The target was the DUF2218 domain-containing protein from Chitinimonas taiwanensis.

Target sequence: MIECHTTVHTKRAAQFLFKLCKHFARKIPVDFDAQQGVAHFPFGIGRLYADDATLRLEAAAADPALLARVCQVLEDHLQLMRRAENAALDWQPRQP

Starting antibody Fv, with each chain numbered sequentially: VH: QVQLVQSGAEVAKPGTSVKLSCKASGYTFNSYLIQWVKQRPGQGLEWIGTIFNFNGLTGYAQKFQGKATLTADKSSKTVYMHLSSLASEDSAVYYCARNSPLGFDGLKYWGQGTSVTVSS VL: DIVMTQSHLSMSTSLGDPVSITCKASQDVGKYLAWYQQKPGQSPRRLIYSASSRDIGVPDRFTGSGAGTDFTFTISSVQAEDLAVYYCQQNLGSPLTFGGGTKLEIK

All structures and binding outcomes here were computed predictions, with no measured affinities behind them.

Step 1 combined heavy Phe104Leu and light Tyr32Ile. In the starting design, which served as the parent, heavy Phe104 lay against target Ile28, Pro42 and Phe43, and light Tyr32 also rested on Pro42. Set against the parent, the variant was a weaker predicted binder. It could not be placed reliably on the target, so its contacts were unknown. Aromatic rings offer broad faces to proline and phenylalanine, and the smaller, branched replacements may have covered this hydrophobic patch less well, though either change could have been responsible.

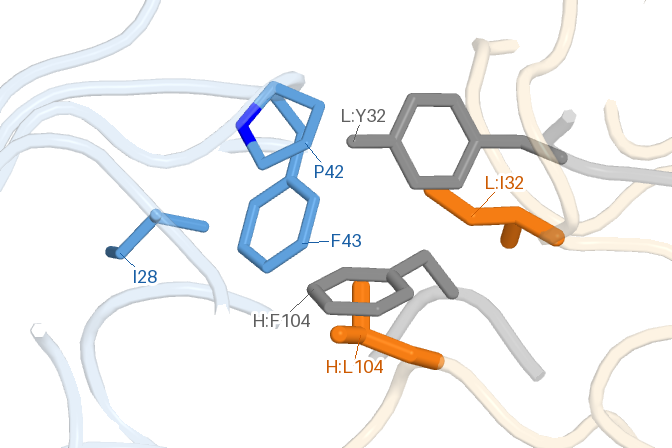
Heavy Phe104Leu and light Tyr32Ile near target Ile28, Pro42 and Phe43, with old side chains in gray, new ones in orange and target residues in blue. The close-ups each come from a single predicted structure, whose polar contacts are dashed; the discussion ignores those that don't recur across predictions.

Step 2 made heavy Leu102Asn in CDR-H3, where the leucine touched target Phe24, Lys27 and His77. On a quick pass, the change seemed neutral for predicted binding, and the parent was kept. The asparagine only grazed target Phe43 and Val73, while heavy Tyr32 gained a hydrogen bond to target Asp76. That bond may have offset the lost packing, or the leucine may have contributed little. In either case, the position did not appear to require a hydrophobic side chain.

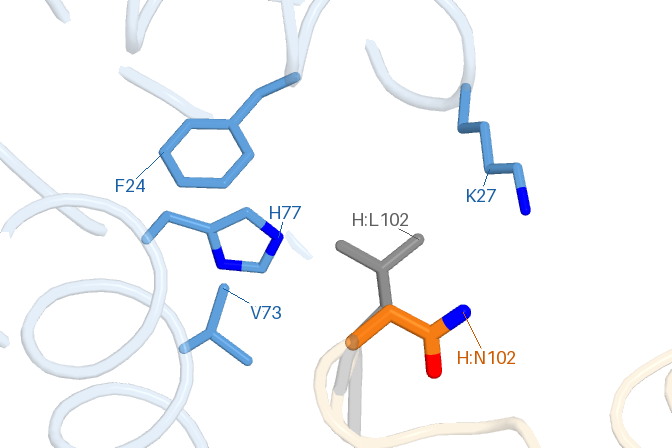
Heavy Leu102Asn with target Phe24, Lys27, Val73 and His77.

Step 3 paired heavy Phe29Asp with heavy Leu57Val. Phe29 had leaned on target Leu80, and Leu57 on target Leu67 and Ala68. The binder bearing both changes performed like the parent in the predictions and did not replace it. Asp29 formed a salt bridge with target Arg83, the shorter Val57 reached only Ala68, and heavy Asn99 lost its hydrogen bond to target Gln72. The new charge pair plausibly did no more than balance those losses.

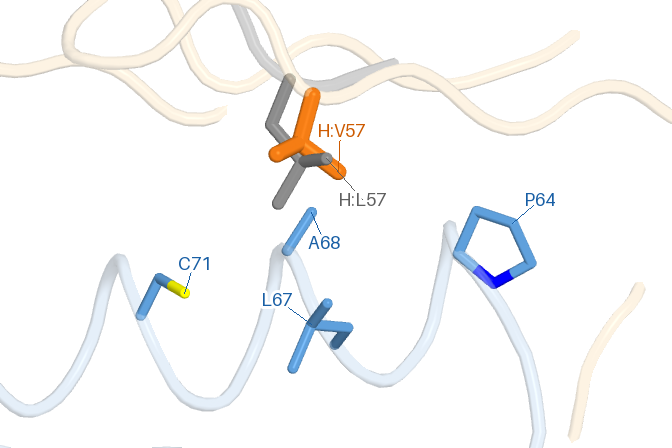
Heavy Leu57Val with target Pro64, Leu67, Ala68 and Cys71.

Step 4 tried light Leu96Gly, at a CDR-L3 residue that made only glancing contact with target Arg69. For this variant, predicted affinity fell relative to the parent. No dependable bound structure emerged, and so faint a contact did little to explain the drop. This part of CDR-L3 usually sits where the heavy and light domains meet, so removing the side chain may have left a cavity or loosened the loop.

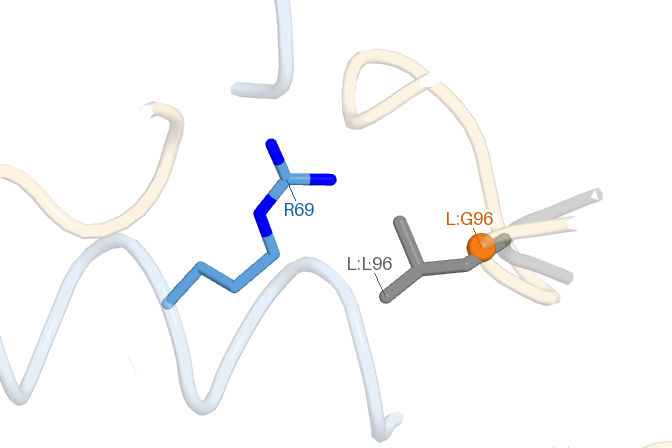
Light Leu96Gly beside target Arg69.

Step 5 introduced light Asn91Leu. The asparagine had hydrogen-bonded to target Arg69 through its backbone. Modeling suggested that the binder lost affinity upon this change, and its position on the target became uncertain. Leucine has the same backbone groups, so any effect on that bond would have been indirect. The polar side chain may have helped hold CDR-L3 in shape, a job that a hydrocarbon of similar size could not do.

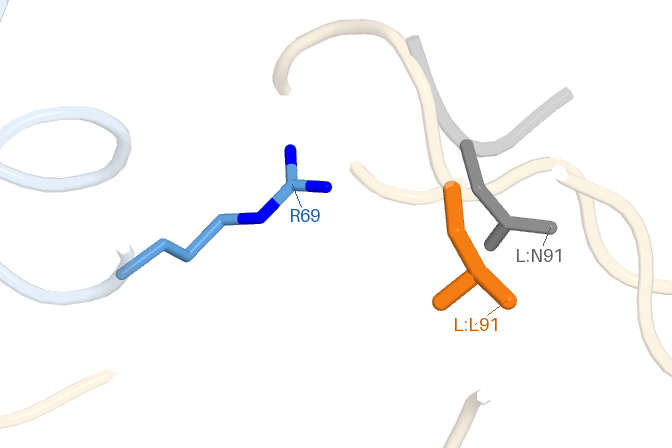
Light Asn91Leu beside target Arg69.

Step 6 moved along the same loop to light Gly93Pro, another position whose backbone bonded to target Arg69. The change compromised predicted affinity, and the complex had no well-defined geometry. Glycine fits tight spaces and adopts backbone angles that other residues resist, whereas proline adds a ring and restricts the backbone. The loop probably needed glycine's small size or its freedom to turn.

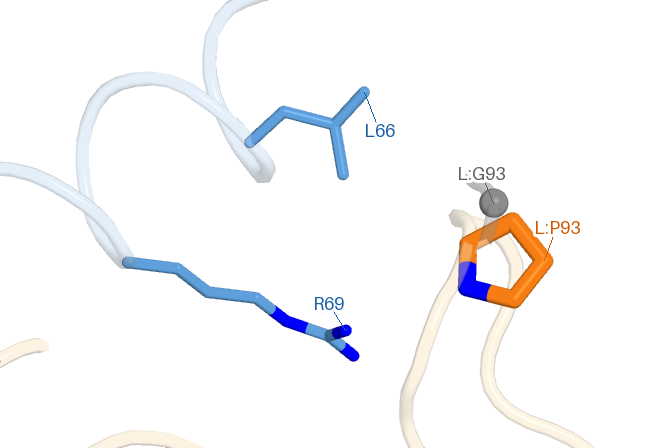
Light Gly93Pro with target Leu66 and Arg69.

Step 7 changed a tyrosine in each chain, with heavy Tyr32Phe and light Tyr32His. The heavy residue had brushed target Gln72 and Asp76, and the light one covered target Pro42. Compared with the parent, this variant was predicted to bind more weakly. No trustworthy contacts could be read from it. Phenylalanine lacks the hydroxyl that could engage the polar helix face, and histidine offers proline a smaller, more polar ring. Light Tyr32 had now been replaced in two weaker variants, but never alone, so its importance was only suggested.

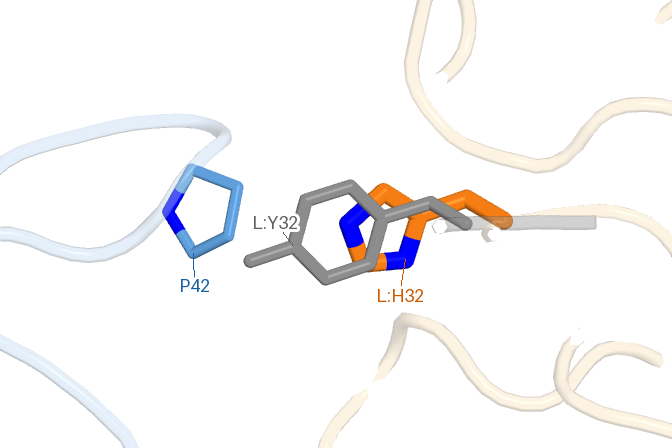
Light Tyr32His beside target Pro42.

Step 8 combined light Gly93Ala and light Leu96Trp, altering both the glycine whose backbone bonded to target Arg69 and the leucine that skimmed it. At first look, the pair seemed to hurt predicted binding. The binding mode was unresolved. Even a methyl group might have disturbed the turn at position 93, and tryptophan might have overfilled the space at position 96, but the two effects could not be separated.

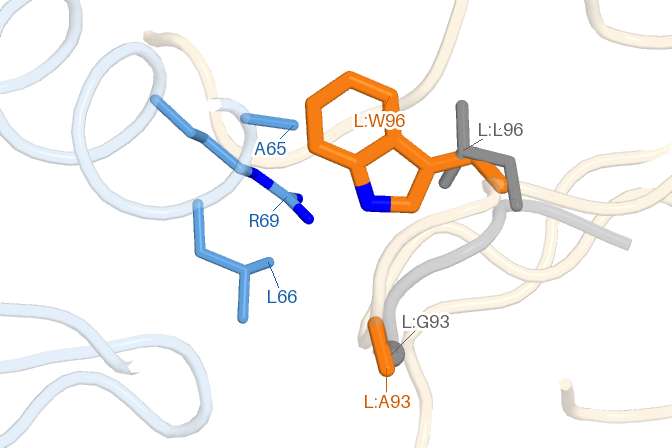
Light Gly93Ala and light Leu96Trp with target Ala65, Leu66 and Arg69.

Step 9 made heavy Asn30Asp and heavy Thr50Ser. Asn30 had no persistent contact with the target, while Thr50 sat against target Ala65. The binder bearing these changes underperformed the parent in the predictions, without settling into a credible complex. Serine lacks threonine's methyl group, which may have mattered for a close fit against so small a residue as alanine. The added negative charge at position 30 remained another possible cause.

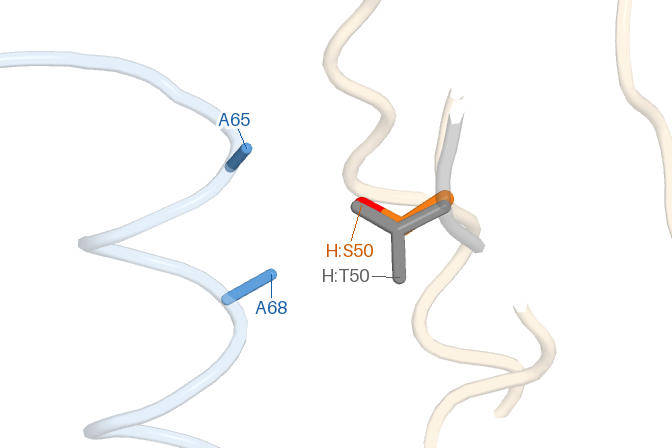
Heavy Thr50Ser with target Ala65 and Ala68.

Step 10 returned to the glycine whose backbone bonded to target Arg69, this time with light Gly93Gln alone. Relative to the parent, the variant's computed affinity declined. Its placement was too uncertain to assign contacts. A flexible, polar side chain had thus fared poorly just as rigid proline had, which pointed to the loss of glycine itself as the likely problem.

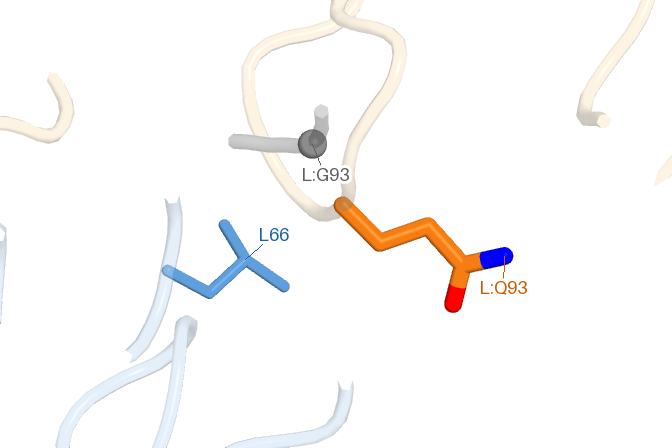
Light Gly93Gln beside target Leu66.

Step 11 paired heavy Asn30Thr with light Gly93Ser. The asparagine had no lasting target partner, and the glycine contributed its backbone bond to target Arg69. According to the modeling, the binder lost affinity with these changes. Again no reliable arrangement was found. The result fitted the idea that even a small side chain was unwelcome at light position 93, although a cost from the heavy change could not be excluded.

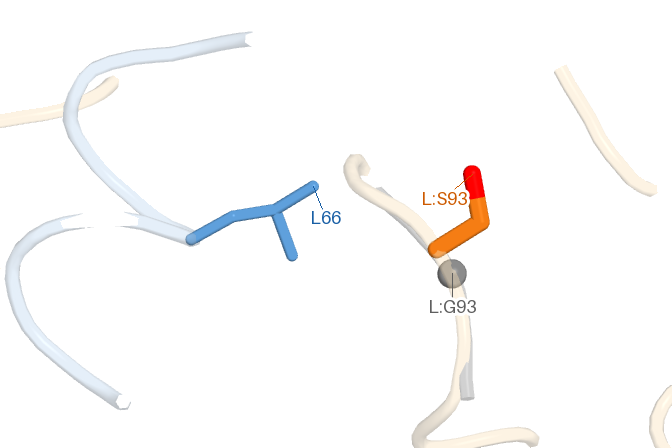
Light Gly93Ser beside target Leu66.

Step 12 tested heavy Phe54Trp with light Leu96Asp. Phe54 had rested against target Glu75, and Leu96 lay at the fringe of target Arg69. Together the changes reduced predicted affinity and left the bound structure in doubt. Aspartate might have been expected to attract the arginine, but a charge in a partly buried site is costly to strip of water. With the glycine and tryptophan variants, this suggested that leucine's size and hydrophobicity suited light position 96. The bulkier ring at heavy position 54 may also have contributed.

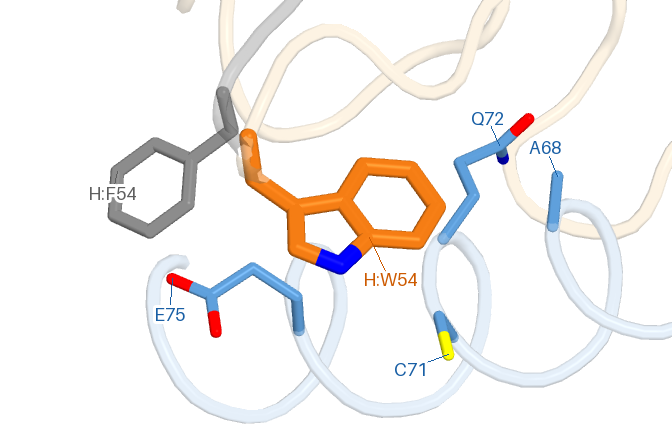
Heavy Phe54Trp, with the variant laid onto the parent's pose, near target Ala68, Cys71, Gln72 and Glu75.

Step 13 made heavy Gly106Leu, at a CDR-H3 position with no regular target contact. Set against the parent, the variant was a stronger predicted binder, and it became the new parent. Leu106 lay against target Arg69, whose side chain offers a hydrocarbon stretch below its charged tip. Other contacts from the loop shifted as well. Heavy Leu102 left target Phe24 and Lys27 for Asp76 and Leu80 and gained a backbone hydrogen bond to His77, while heavy Phe104 lost contact with target Pro42. The benefit probably came from filling space beside the arginine, from reseating the loop, or from both.

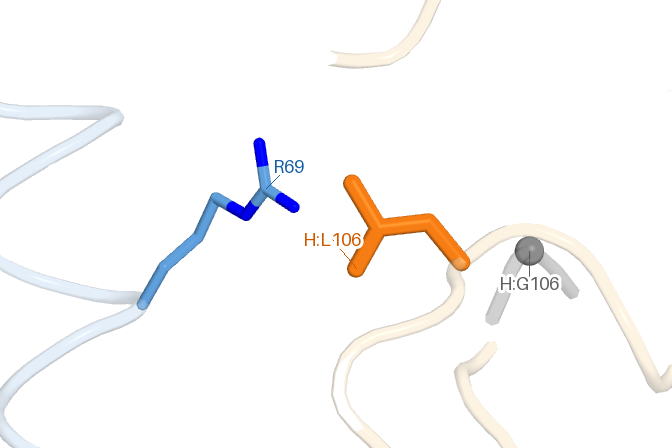
Heavy Gly106Leu beside target Arg69.

Step 14 added heavy Gly103Pro and light Asn91Tyr to this parent. Gly103 had just skirted target Val73, and Asn91 held its backbone bond to target Arg69. On a quick pass, the pair seemed to hurt predicted binding severely, and both changes were dropped. No convincing complex remained to inspect. Proline may have forced CDR-H3 out of shape, and tyrosine removed the asparagine whose replacement had already been unfavorable in step 5. Disturbing both loops at once could explain the size of the loss.

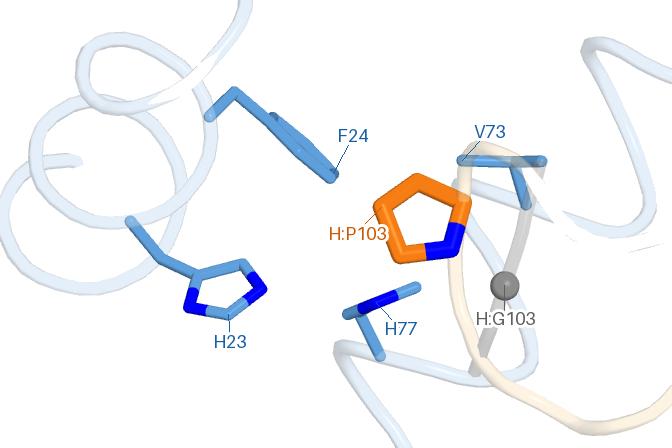
Heavy Gly103Pro with target His23, Phe24, Val73 and His77.

Step 15 changed CDR-H2 with heavy Phe52Tyr and heavy Asn55Gln. Phe52 had spanned target Cys71, Gln72 and Glu75, while Asn55 only just reached Cys71. The binder bearing both changes outperformed the parent in the predictions and took its place. Tyr52 kept the ring's contacts and added a hydrogen bond to Glu75, which Gln55 also touched lightly. Elsewhere in the heavy chain, Ser31 traded a bond to target Asp76 for a backbone bond to Gln72, and the backbone of Leu102 bonded to Asp76. Leu57 shifted from target Leu67 to Cys71, and Phe29 left target Leu80. Offering a hydroxyl to the glutamate without sacrificing packing was a plausible source of the gain, but neither change was tested alone.

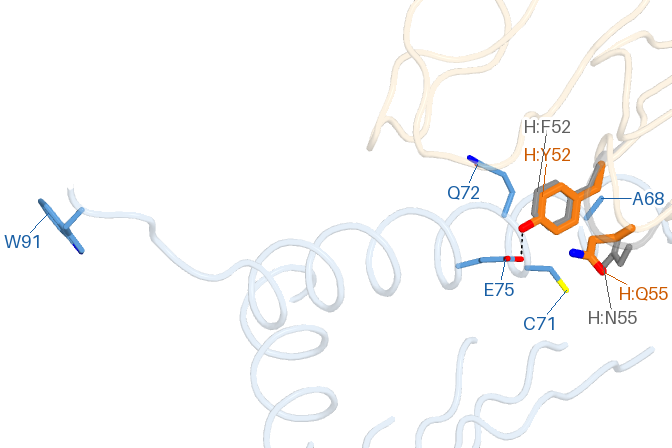
Heavy Phe52Tyr and heavy Asn55Gln with target Ala68, Cys71, Gln72, Glu75 and Trp91.

Step 16 brought in heavy Phe54Lys and heavy Leu102His. In the current parent, Phe54 no longer held a steady contact, while Leu102 touched target Asp76, His77 and Leu80 and bonded to Asp76 through its backbone. For this variant, predicted affinity rose relative to the parent, and both changes were kept. Lys54 lay along target Glu75, bringing a positive charge near the acid, though no salt bridge was seen. His102 gave up His77 but retained the backbone bond and the Leu80 contact, and its side chain added a hydrogen bond to Asp76. Heavy Leu57 also regained target Leu67. Both new residues seemed better matched to this acidic stretch of helix than the hydrophobic ones they replaced, although their shares of the gain were unknown.

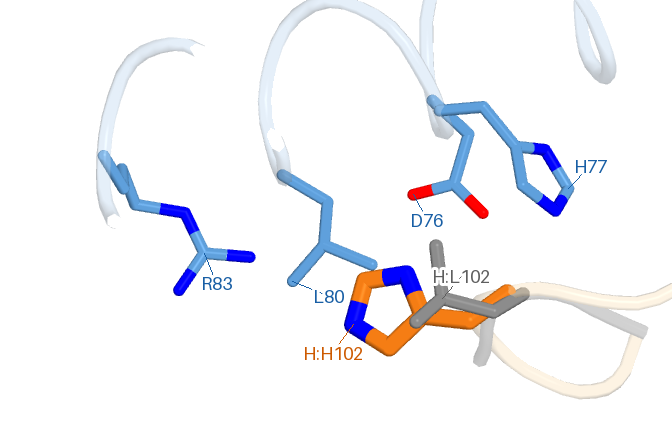
Heavy Leu102His with target Asp76, His77, Leu80 and Arg83.

The step 16 variant was the best design overall, carrying heavy Phe52Tyr, Phe54Lys, Asn55Gln, Leu102His and Gly106Leu with an unchanged light chain. It was predicted to bind far better than the starting design, and its interface was modeled with confidence.

Final sequence: VH: QVQLVQSGAEVAKPGTSVKLSCKASGYTFNSYLIQWVKQRPGQGLEWIGTIYNKQGLTGYAQKFQGKATLTADKSSKTVYMHLSSLASEDSAVYYCARNSPHGFDLLKYWGQGTSVTVSS VL: DIVMTQSHLSMSTSLGDPVSITCKASQDVGKYLAWYQQKPGQSPRRLIYSASSRDIGVPDRFTGSGAGTDFTFTISSVQAEDLAVYYCQQNLGSPLTFGGGTKLEIK

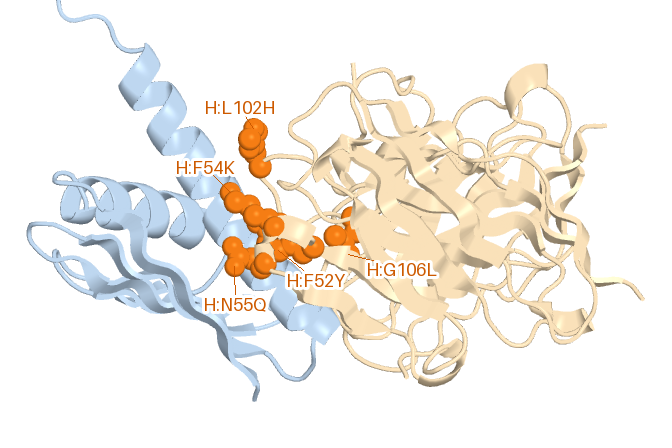
The whole final complex, with the target in pale blue, the binder in pale orange and side chains that differ from the start as orange spheres.

Taken together, the predictions favored a binder that followed the target helix from Ala65 to Leu80 and matched its changing chemistry. Toward the start of the helix, heavy Leu33, Trp47, Thr50 and Leu57 supplied close, largely nonpolar packing over target Ala65, Leu67 and Ala68, and light Ser94 hydrogen-bonded to the adjacent target Asp63. Target Arg69 was met by backbone bonds from light Asn91 and heavy Phe104, with a hydrophobic leucine at heavy position 106, the only gain traced to a single change. Target Gln72 bonded to heavy Asn99 and the backbone of heavy Ser31. Farther along, the acidic Glu75 and Asp76 favored hydrogen-bond donors and possibly positive charge: heavy Tyr52, Lys54 and Gln55 at the glutamate, and heavy His102 at the aspartate. Beside the helix, aromatic rings appeared to suit the hydrophobic patch, with heavy Phe104 among target Phe24, Lys27, Ile28, Phe41, Phe43 and Val73, and light Tyr32 joining light Leu92 over target Pro42.

The predictions most clearly discouraged disturbing CDR-L3, where Asn91, Gly93 and Leu96 were preferred to every replacement tried. On the weaker evidence of paired changes, they also argued against shrinking heavy Phe104, light Tyr32 or heavy Thr50, and against placing proline at heavy position 103.